An exposed surface rich in carboxylates poses a chemical problem for a binder, which must compensate each polar group for the water it displaces. The site considered here was such a surface, formed by strands, loops and a short stretch of helix in the Crp-type helix-turn-helix domain of ArcR, a transcriptional regulator from Staphylococcus aureus.

Target sequence: KFAKDRIIKLLCHLCQTVGYDQDEFYEIKQFLTIQLMSDMAGISRETAGHIIHELKDEKLVVKDHKNWLVSKHL

Starting binder, a 122-residue nanobody: QVQLQESGGGLVQPGGSLRLSCAASGFPFSLRWMSWVRQAPGEGREWVSRISSTDRKTYYADSVKGRFTIARDNVKNTLYLLMDSLKSDDTAVYYCARTSRGRDGEFTVDYWGQGTQVTVSS

Co-folded model of the target and the binder:
Amino acid sequence: KFAKDRIIKLLCHLCQTVGYDQDEFYEIKQFLTIQLMSDMAGISRETAGHIIHELKDEKLVVKDHKNWLVSKHL
Amino acid sequence: QVQLQESGGGLVQPGGSLRLSCAASGFPFSLRWMSWVRQAPGEGREWVSRISSTDRKTYYADSVKGRFTIARDNVKNTLYLLMDSLKSDDTAVYYCARTSRGRDGEFTVDYWGQGTQVTVSS
Repeated sequence: KFAKDRIIKLLCHLCQTVGYDQDEFYEIKQFLTIQLMSDMAGISRETAGHIIHELKDEKLVVKDHKNWLVSKHL
Repeated sequence: QVQLQESGGGLVQPGGSLRLSCAASGFPFSLRWMSWVRQAPGEGREWVSRISSTDRKTYYADSVKGRFTIARDNVKNTLYLLMDSLKSDDTAVYYCARTSRGRDGEFTVDYWGQGTQVTVSS
């Protein structure tokens, strides 16, 4: 639960600081891998991967090539 | 691979109408701002119209407002530009563009289509 909250806070922060407006989503165009997210959130890569998979299943996050689309309702 | 393929250009008389289409593939079309941009001979590129991902927000350059209509079909991944009351000044290559709005509020083009020629001539 804490790990998921950390990933969500990270994504929201990135959206607020470097996000591009894509209407219903923010687009993060900066280099951002699962490993980097895990490092920034202070959790294991495996845990971050599971959380991101869950967020994708909920359609709250979409990976488009190297960019991340994050729902404004995250 | 991102692809944007325009069609529907051609030669038309002043006062005529054309419908441009842009078939999109290789990306989540339904999540993206899309735009039309044109380039007249010897001129820079001029934005024409843009449309939000859900088609609820449409914007037009003053030069085409009231004459052109932008539309999208998110099922067919197709962008449209309906052009009415065409004038010689509308002669240009028209580009479909995938765009994003930066933090400065300005739109930038992420990907360009190949372009389709529209010629308005008496």

All structures and binding changes described here were predictions of a computational model, not experimental observations. Numbering ran sequentially along each chain rather than by an antibody scheme. A script chose the binder edits, and each variant was built on and compared with the best design so far.

The first variant combined p.Lys57His in CDR2 with p.Gly102Ser in CDR3. Binder Lys57 had formed a salt bridge with target Asp23, and Gly102 had grazed target Tyr20. With these edits, affinity was predicted to stay about the same, and the starting design was retained. His57 scarcely reached target Asp23, while Ser102 rested against target Tyr20. The salt bridge was apparently dispensable or offset by new contacts.

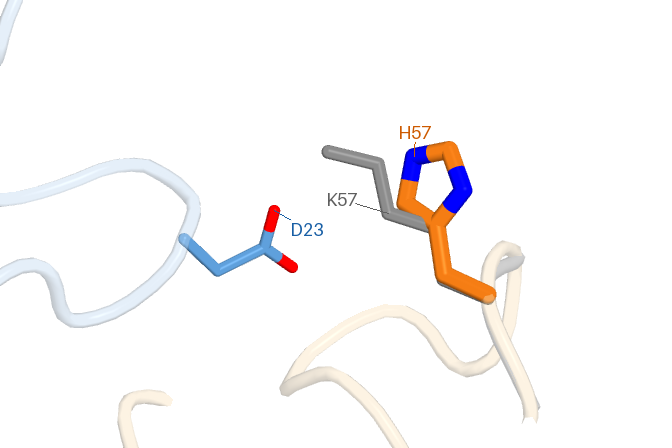
The p.Lys57His edit beside target Asp23, with the old side chain gray, the new one orange and the target blue. The close-ups each come from a single predicted structure, whose polar contacts are dashed; some don't hold up in repeat predictions, and the text doesn't count them.

In CDR1, p.Phe27Tyr was paired with p.Arg32Leu. Binder Phe27 had brushed target Asp64, while Arg32 had formed salt bridges with target Glu27 and Asp64 and touched Leu69. The predicted effect was essentially to leave binding as it was, and neither edit was kept. Tyr27 remained peripheral, and Leu32 lay against target Gln22 and Leu69. The lost salt bridges may have barely repaid their desolvation cost.

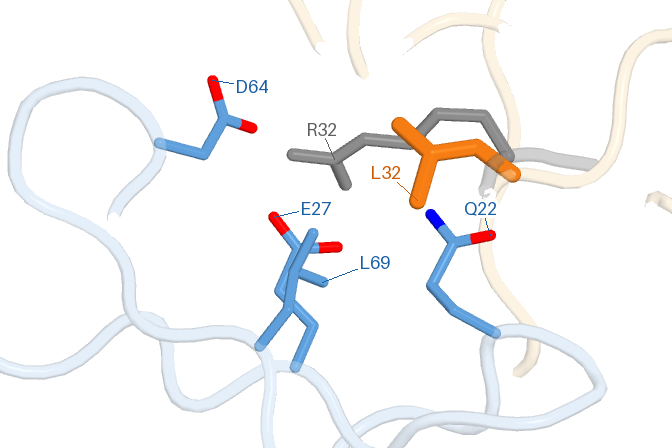
The p.Arg32Leu edit with target Gln22, Glu27, Asp64 and Leu69.

The edits p.Thr54Arg and p.Arg103Tyr replaced a CDR2 threonine whose backbone hydrogen-bonded to target Asp23 and a CDR3 arginine that bonded to the backbone of target Gln16 and Thr17. In this variant, modelled recognition roughly equalled that of the starting design, which remained in place. Arg54 paired with target Glu24, and Tyr103 bonded to the backbone of target Val18 and touched Tyr20, suggesting an even exchange of contacts.

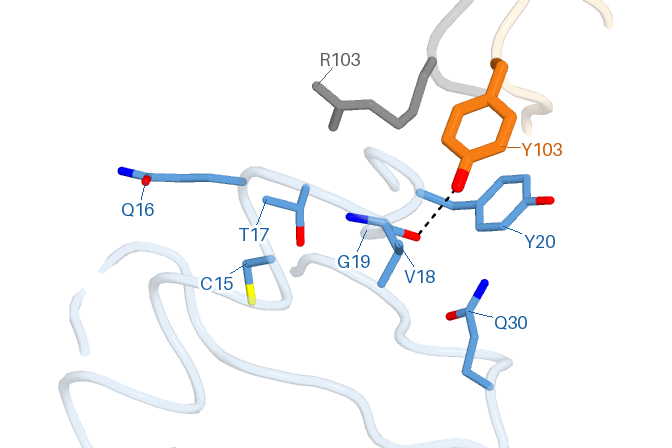
The p.Arg103Tyr edit alongside target Cys15 through Tyr20.

The charge reversal p.Asp110Arg altered a CDR3 aspartate that formed a salt bridge with target Lys29 while lying near the like-charged Glu27. With this edit included, the binder was predicted to underperform the best design so far by a wide margin, and it was discarded. No reliable binding arrangement emerged. Repulsion from target Lys29 was a plausible but unconfirmed cause.

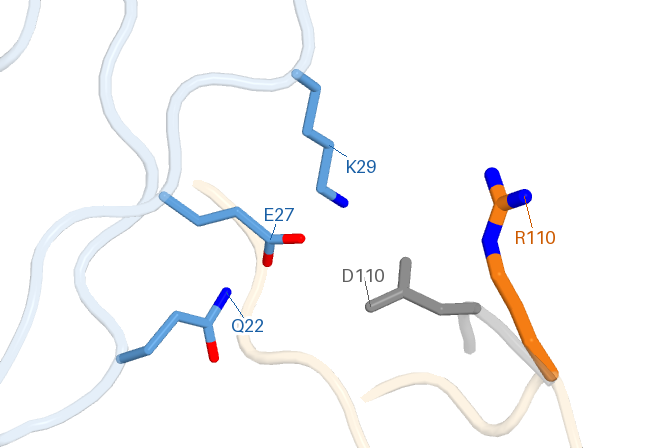
The p.Asp110Arg edit with target Gln22, Glu27 and Lys29.

Also in CDR3, p.Thr99Gln replaced a residue whose backbone hydrogen-bonded to target Gln22. With this edit, affinity was expected to increase slightly, and the variant became the best design so far. Gln99 itself made no persistent target contact, but the binder's Arg101 backbone now bonded to target Gln22, and its Arg103 engaged target Gly19 and Tyr20. The small benefit probably arose indirectly, through loop adjustment.

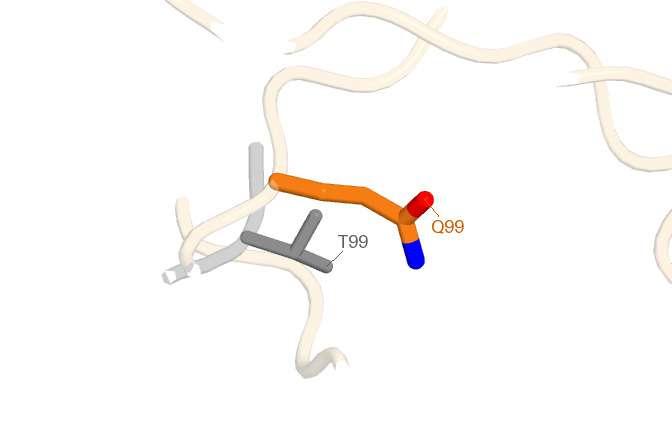
The p.Thr99Gln edit, with no target residue near enough to draw.

The adjacent CDR1 edits p.Arg32Tyr and p.Trp33Phe followed. Binder Arg32 had paired with target Glu27 and Asp64 and touched Leu69, while Trp33 had lain against target Gln22 and Asp23. Their joint effect was to boost predicted binding, and both were carried forward. Tyr32 hydrogen-bonded to target Asp64 and contacted Gln22 and Leu69; Phe33 covered target Asp21 through Asp23, its backbone bonding to Gln22. Binder Arg98 took up the salt bridge to target Glu27. The rings may have fitted better, although neither could be credited separately.

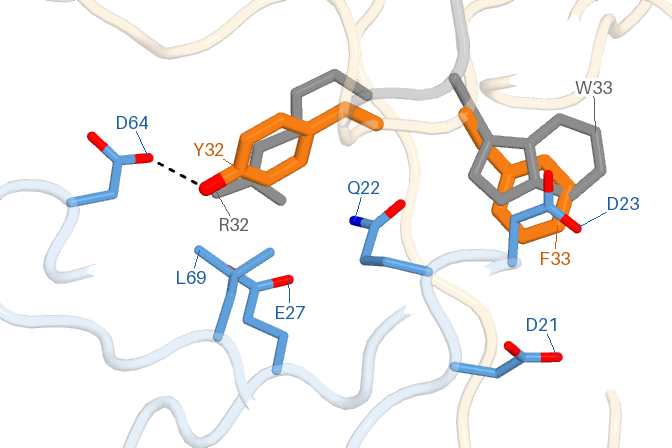
The p.Arg32Tyr and p.Trp33Phe edits with target Asp21 through Asp23, Glu27, Asp64 and Leu69.

Lysines were introduced by p.Pro28Lys in CDR1 and p.Ser52Lys in CDR2, where the proline had rested on target Asp64 and the serine had skimmed target Asp23. In this variant, computed recognition was comparable to that of the best design so far, and both edits were dropped. Lys28 hydrogen-bonded to the backbone of target Lys63, and Lys52 paired with target Asp23. Binder Leu31, however, withdrew from target Phe25 and Val62, so lost hydrophobic contact may have cancelled the polar gains.

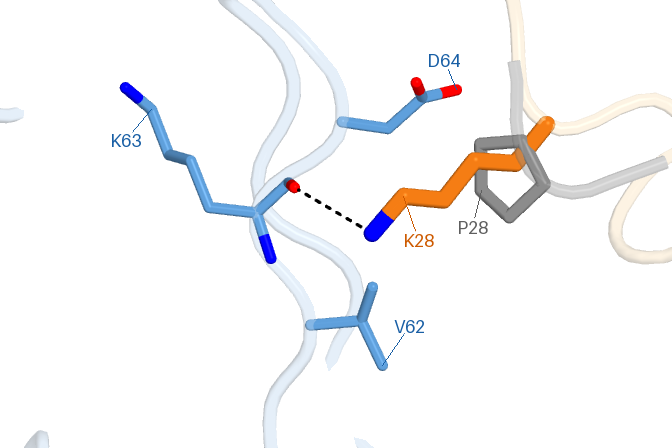
The p.Pro28Lys edit beside target Val62, Lys63 and Asp64.

The edit p.Asp55Gly removed a CDR2 side chain that had no stable target contact. As long as it was included, the binder was predicted to outbind the best design so far, and it was adopted. Gly55 likewise made no lasting contact, although binder Arg103 gained packing against target Thr17 and Val18. Local contacts did not explain the result; less negative charge near an acidic loop, or greater backbone freedom, might have contributed.

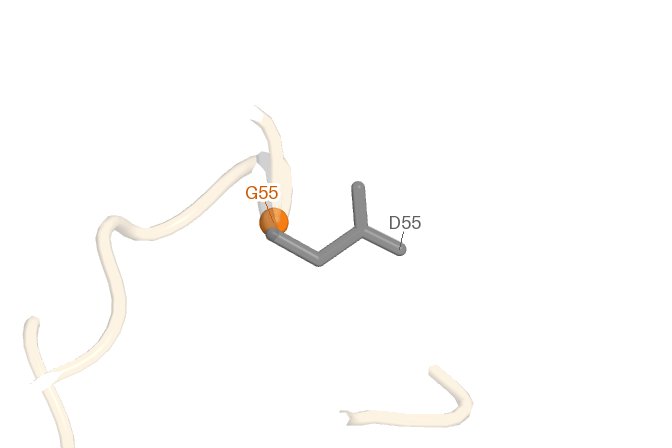
The p.Asp55Gly edit, with no target residue within drawing range.

In CDR3, p.Ser100Gln lengthened a residue that touched target Tyr20 and hydrogen-bonded to target Lys29. With this edit, affinity was predicted to decrease sharply, and serine was retained. Gln100 preserved both interactions, but binder Phe33 lost contact with target Asp21, and binder Arg98 lost its salt bridge to target Asp64. The longer side chain may have shifted the surrounding interface.

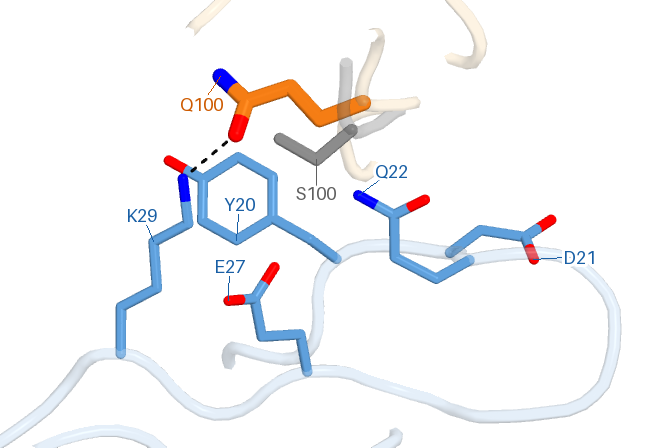
The p.Ser100Gln edit among target Tyr20, Asp21, Gln22, Glu27 and Lys29.

The edit p.Phe33Asn substituted a small amide for the ring spanning target Asp21, Gln22 and Asp23. Its computed effect was to reduce binding greatly, and it was rejected. Asn33 added hydrogen bonds to target Gln22 and the Asp21 backbone but stayed closely packed against Gln22 alone. Those bonds apparently could not replace broad aromatic coverage.

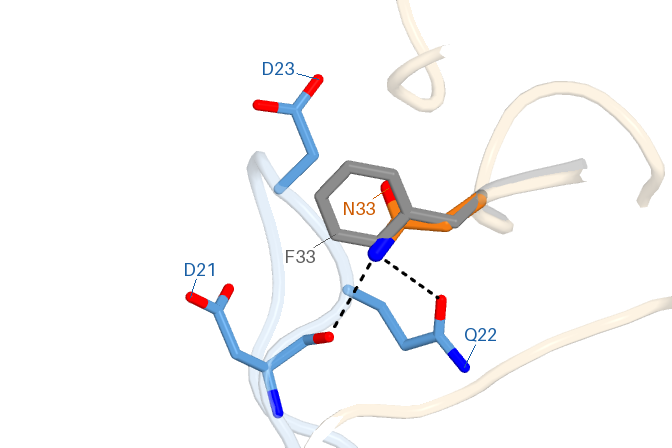
The p.Phe33Asn edit facing target Asp21, Gln22 and Asp23.

Next, p.Tyr32Lys was combined with p.Lys57His. Binder Tyr32 had bonded to target Asp64 and contacted Gln22 and Leu69, while Lys57 by now only grazed target Asp23. In this variant, predicted recognition approximately matched that of the best design so far, which was kept. Lys32 touched target Gln22 and formed salt bridges with Glu27 and Asp64, whereas His57 had no consistent partner. Ion pairing seemed able to stand in for the tyrosine's contacts.

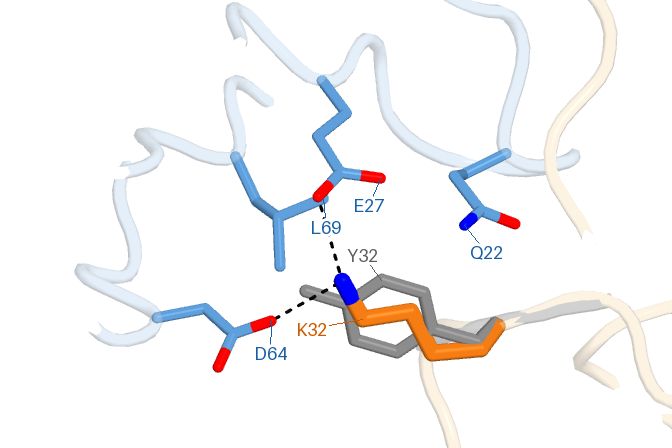
The p.Tyr32Lys edit with target Gln22, Glu27, Asp64 and Leu69.

The same tyrosine, with its hydrogen bond to target Asp64, was replaced alone in p.Tyr32Met. With methionine present, the binder was expected to underperform the best design so far, and the edit was set aside. Met32 still contacted target Gln22 and Leu69 but offered Asp64 no bond. That polar link probably mattered in this background, although leucine had been tolerated without it in the earlier double edit of the starting design.

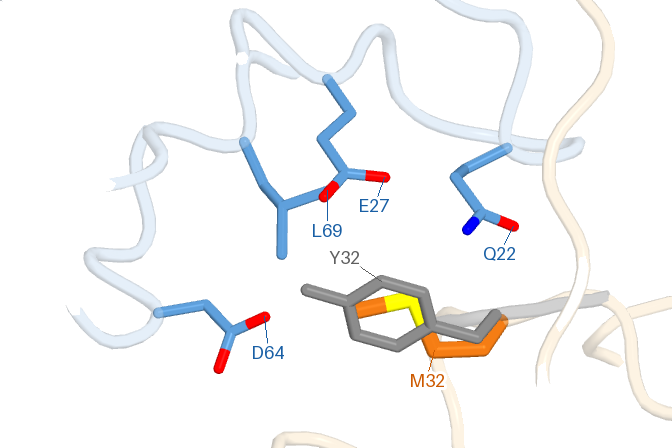
The p.Tyr32Met edit near target Gln22, Glu27, Asp64 and Leu69.

Another variant joined p.Tyr32Met to p.Ser100Tyr, replacing the hydrogen-bond partners of target Asp64 and Lys29, respectively. With both edits, affinity was predicted to fall steeply, and neither was kept. Met32 packed as before, while Tyr100 lay against target Tyr20, Gln22 and Lys29 without the serine's hydrogen bond. The decline exceeded that for p.Tyr32Met alone, again suggesting that binder position 100 accommodated bulk poorly.

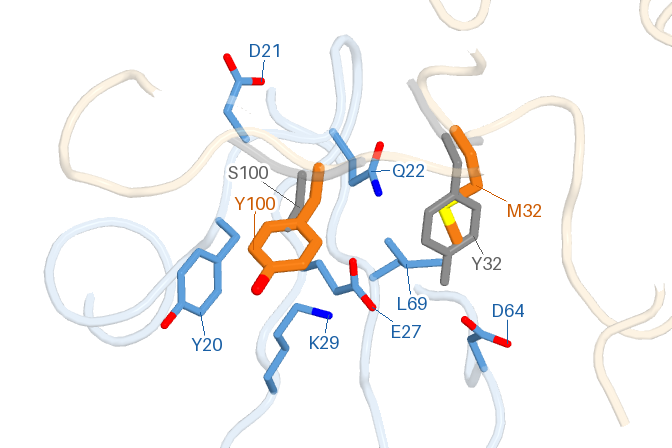
The p.Tyr32Met and p.Ser100Tyr edits with target residues including Tyr20, Gln22, Lys29, Asp64 and Leu69.

In CDR2, p.Thr54Asp replaced a threonine that touched target Glu24 and bonded through its backbone to target Asp23. Its modelled effect was to weaken binding severely, and it was rejected. Asp54 lost both interactions and brought its carboxylate close to that of target Asp23, making repulsion a likely contributor.

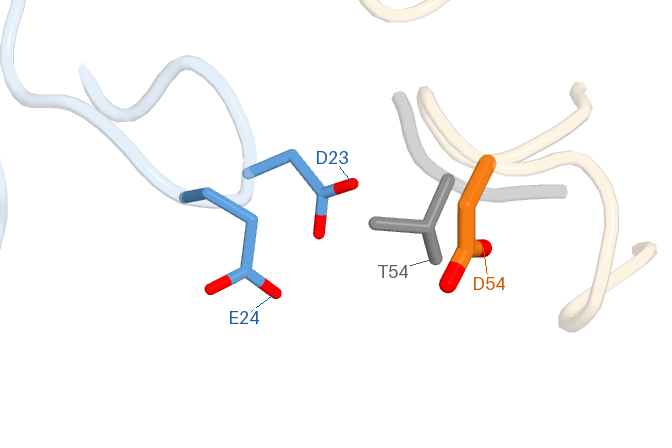
The p.Thr54Asp edit beside target Asp23 and Glu24.

The edit p.Thr54Lys placed the opposite charge at this point of contact with target Asp23 and Glu24. In this variant, predicted recognition was poorer than in the best design so far, and threonine stayed. Lys54 touched target Glu24 without forming a salt bridge, and the backbone bond to target Asp23 disappeared. Arginine had earlier lost that bond too, but its salt bridge or its companion edit may have compensated.

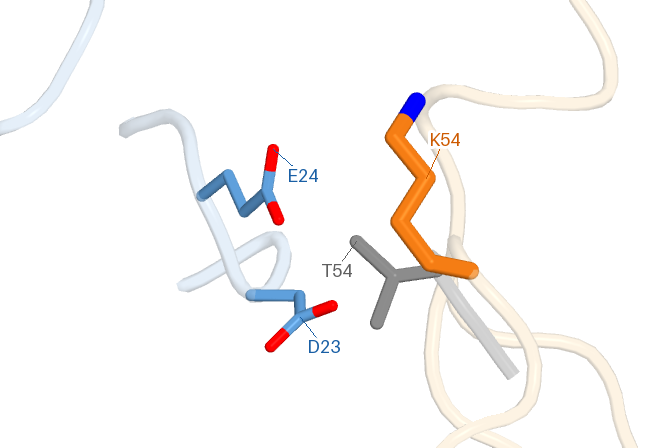
The p.Thr54Lys edit beside target Asp23 and Glu24.

The neighbouring edit p.Ser53Tyr enlarged a serine that held target Asp23 through both backbone and side-chain hydrogen bonds. As long as it was included, the binder was predicted to fall far short of the best design so far, and it was discarded. The complex could not be modelled with confidence, so new contacts were uncertain. The ring was perhaps too large for the serine's close approach.

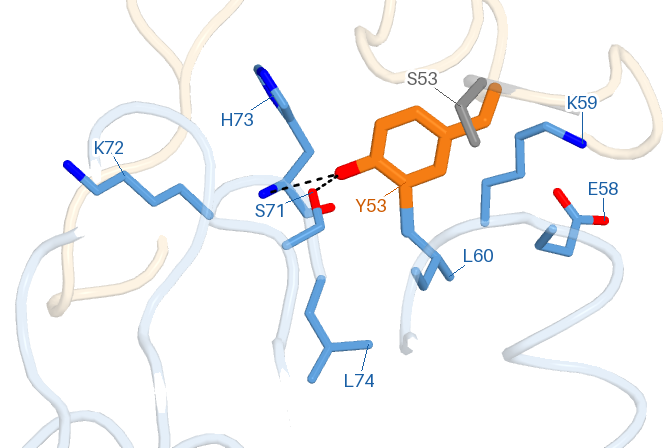
The p.Ser53Tyr edit, with the old binder superimposed on the new pose near target Glu58 through Leu60 and Ser71 through Leu74.

In CDR1, p.Pro28Ile accompanied p.Phe33Tyr. The proline had rested on target Asp64, and the phenylalanine had covered target Asp21 through Asp23. With these edits, affinity was predicted to increase, and the variant became the best design so far. Ile28 kept the packing and added a backbone hydrogen bond to target Asp64, while Tyr33 reproduced the phenylalanine's contacts. A backbone NH, which proline lacks, offered one explanation, but the edits were not tested separately.

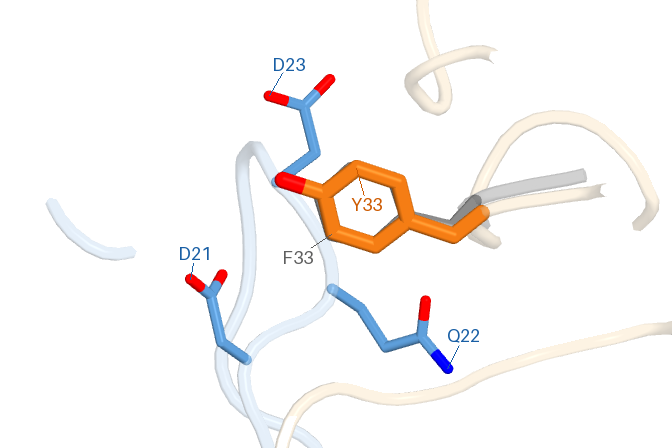
The p.Phe33Tyr edit facing target Asp21, Gln22 and Asp23.

The edit p.Tyr32Ile was then paired with the reversion p.Tyr33Phe. Binder Tyr32 had contacted target Gln22 and Leu69 and bonded to Asp64, while Tyr33 had spanned target Asp21 through Asp23. Their computed effect was to reduce binding greatly, and both tyrosines were retained. Ile32 reached only target Gln22, Phe33 preserved its predecessor's contacts, and binder Thr54 lost its backbone bond to target Asp23. The contacts pointed toward position 32, although its share was not isolated.

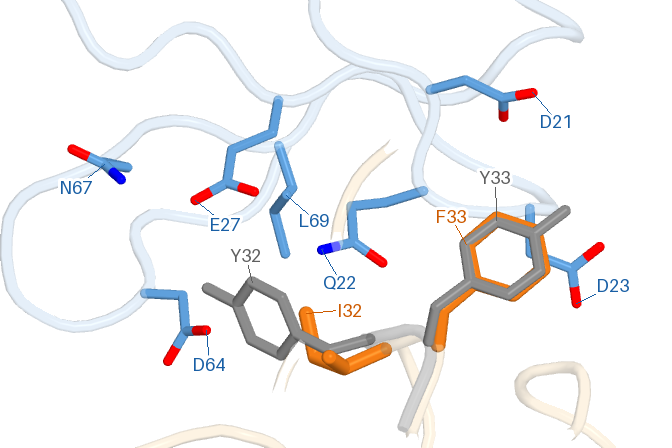
The p.Tyr32Ile and p.Tyr33Phe edits with target residues including Asp21 through Asp23, Asp64 and Leu69.

The best design overall carried p.Pro28Ile, p.Arg32Tyr, p.Trp33Tyr, p.Asp55Gly and p.Thr99Gln. It was predicted to bind far better than the starting nanobody, and its interface was modelled with confidence.

Final sequence: QVQLQESGGGLVQPGGSLRLSCAASGFIFSLYYMSWVRQAPGEGREWVSRISSTGRKTYYADSVKGRFTIARDNVKNTLYLLMDSLKSDDTAVYYCARQSRGRDGEFTVDYWGQGTQVTVSS

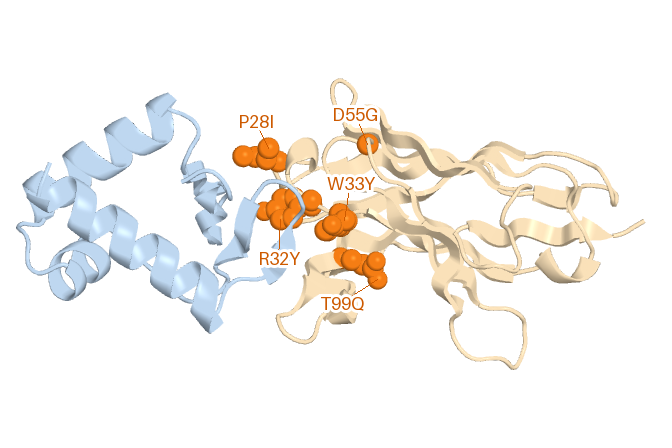
The whole final complex, with the target pale blue, the binder pale orange and side chains that differ from the start as orange spheres.

Taken together, the predictions favored a binder that followed target Tyr20 through Glu24 with aromatic packing and backbone hydrogen bonds, the latter from binder positions 33, 53, 54, 99 and 101. Binder position 33 was best served by phenylalanine or tyrosine, and position 32 by a side chain able to reach and bond to target Asp64, such as tyrosine or lysine. Binder Ile28 also engaged that aspartate, while Leu31, never edited, covered target Phe25, Val62 and Leu69. Small hydroxyl-bearing residues were preferred at binder positions 53, 54 and 100, glycine over aspartate at 55, and aspartate over arginine at 110, opposite target Lys29.

The predictions disfavored bulk at binder positions 53 and 100, loss of the ring at 33, aliphatic replacements for Tyr32, and like charges facing target Asp23 or Lys29. Despite the acidity of the site, no variant that introduced lysine or arginine improved predicted binding, so close fit and preserved hydrogen bonds appeared the better guide.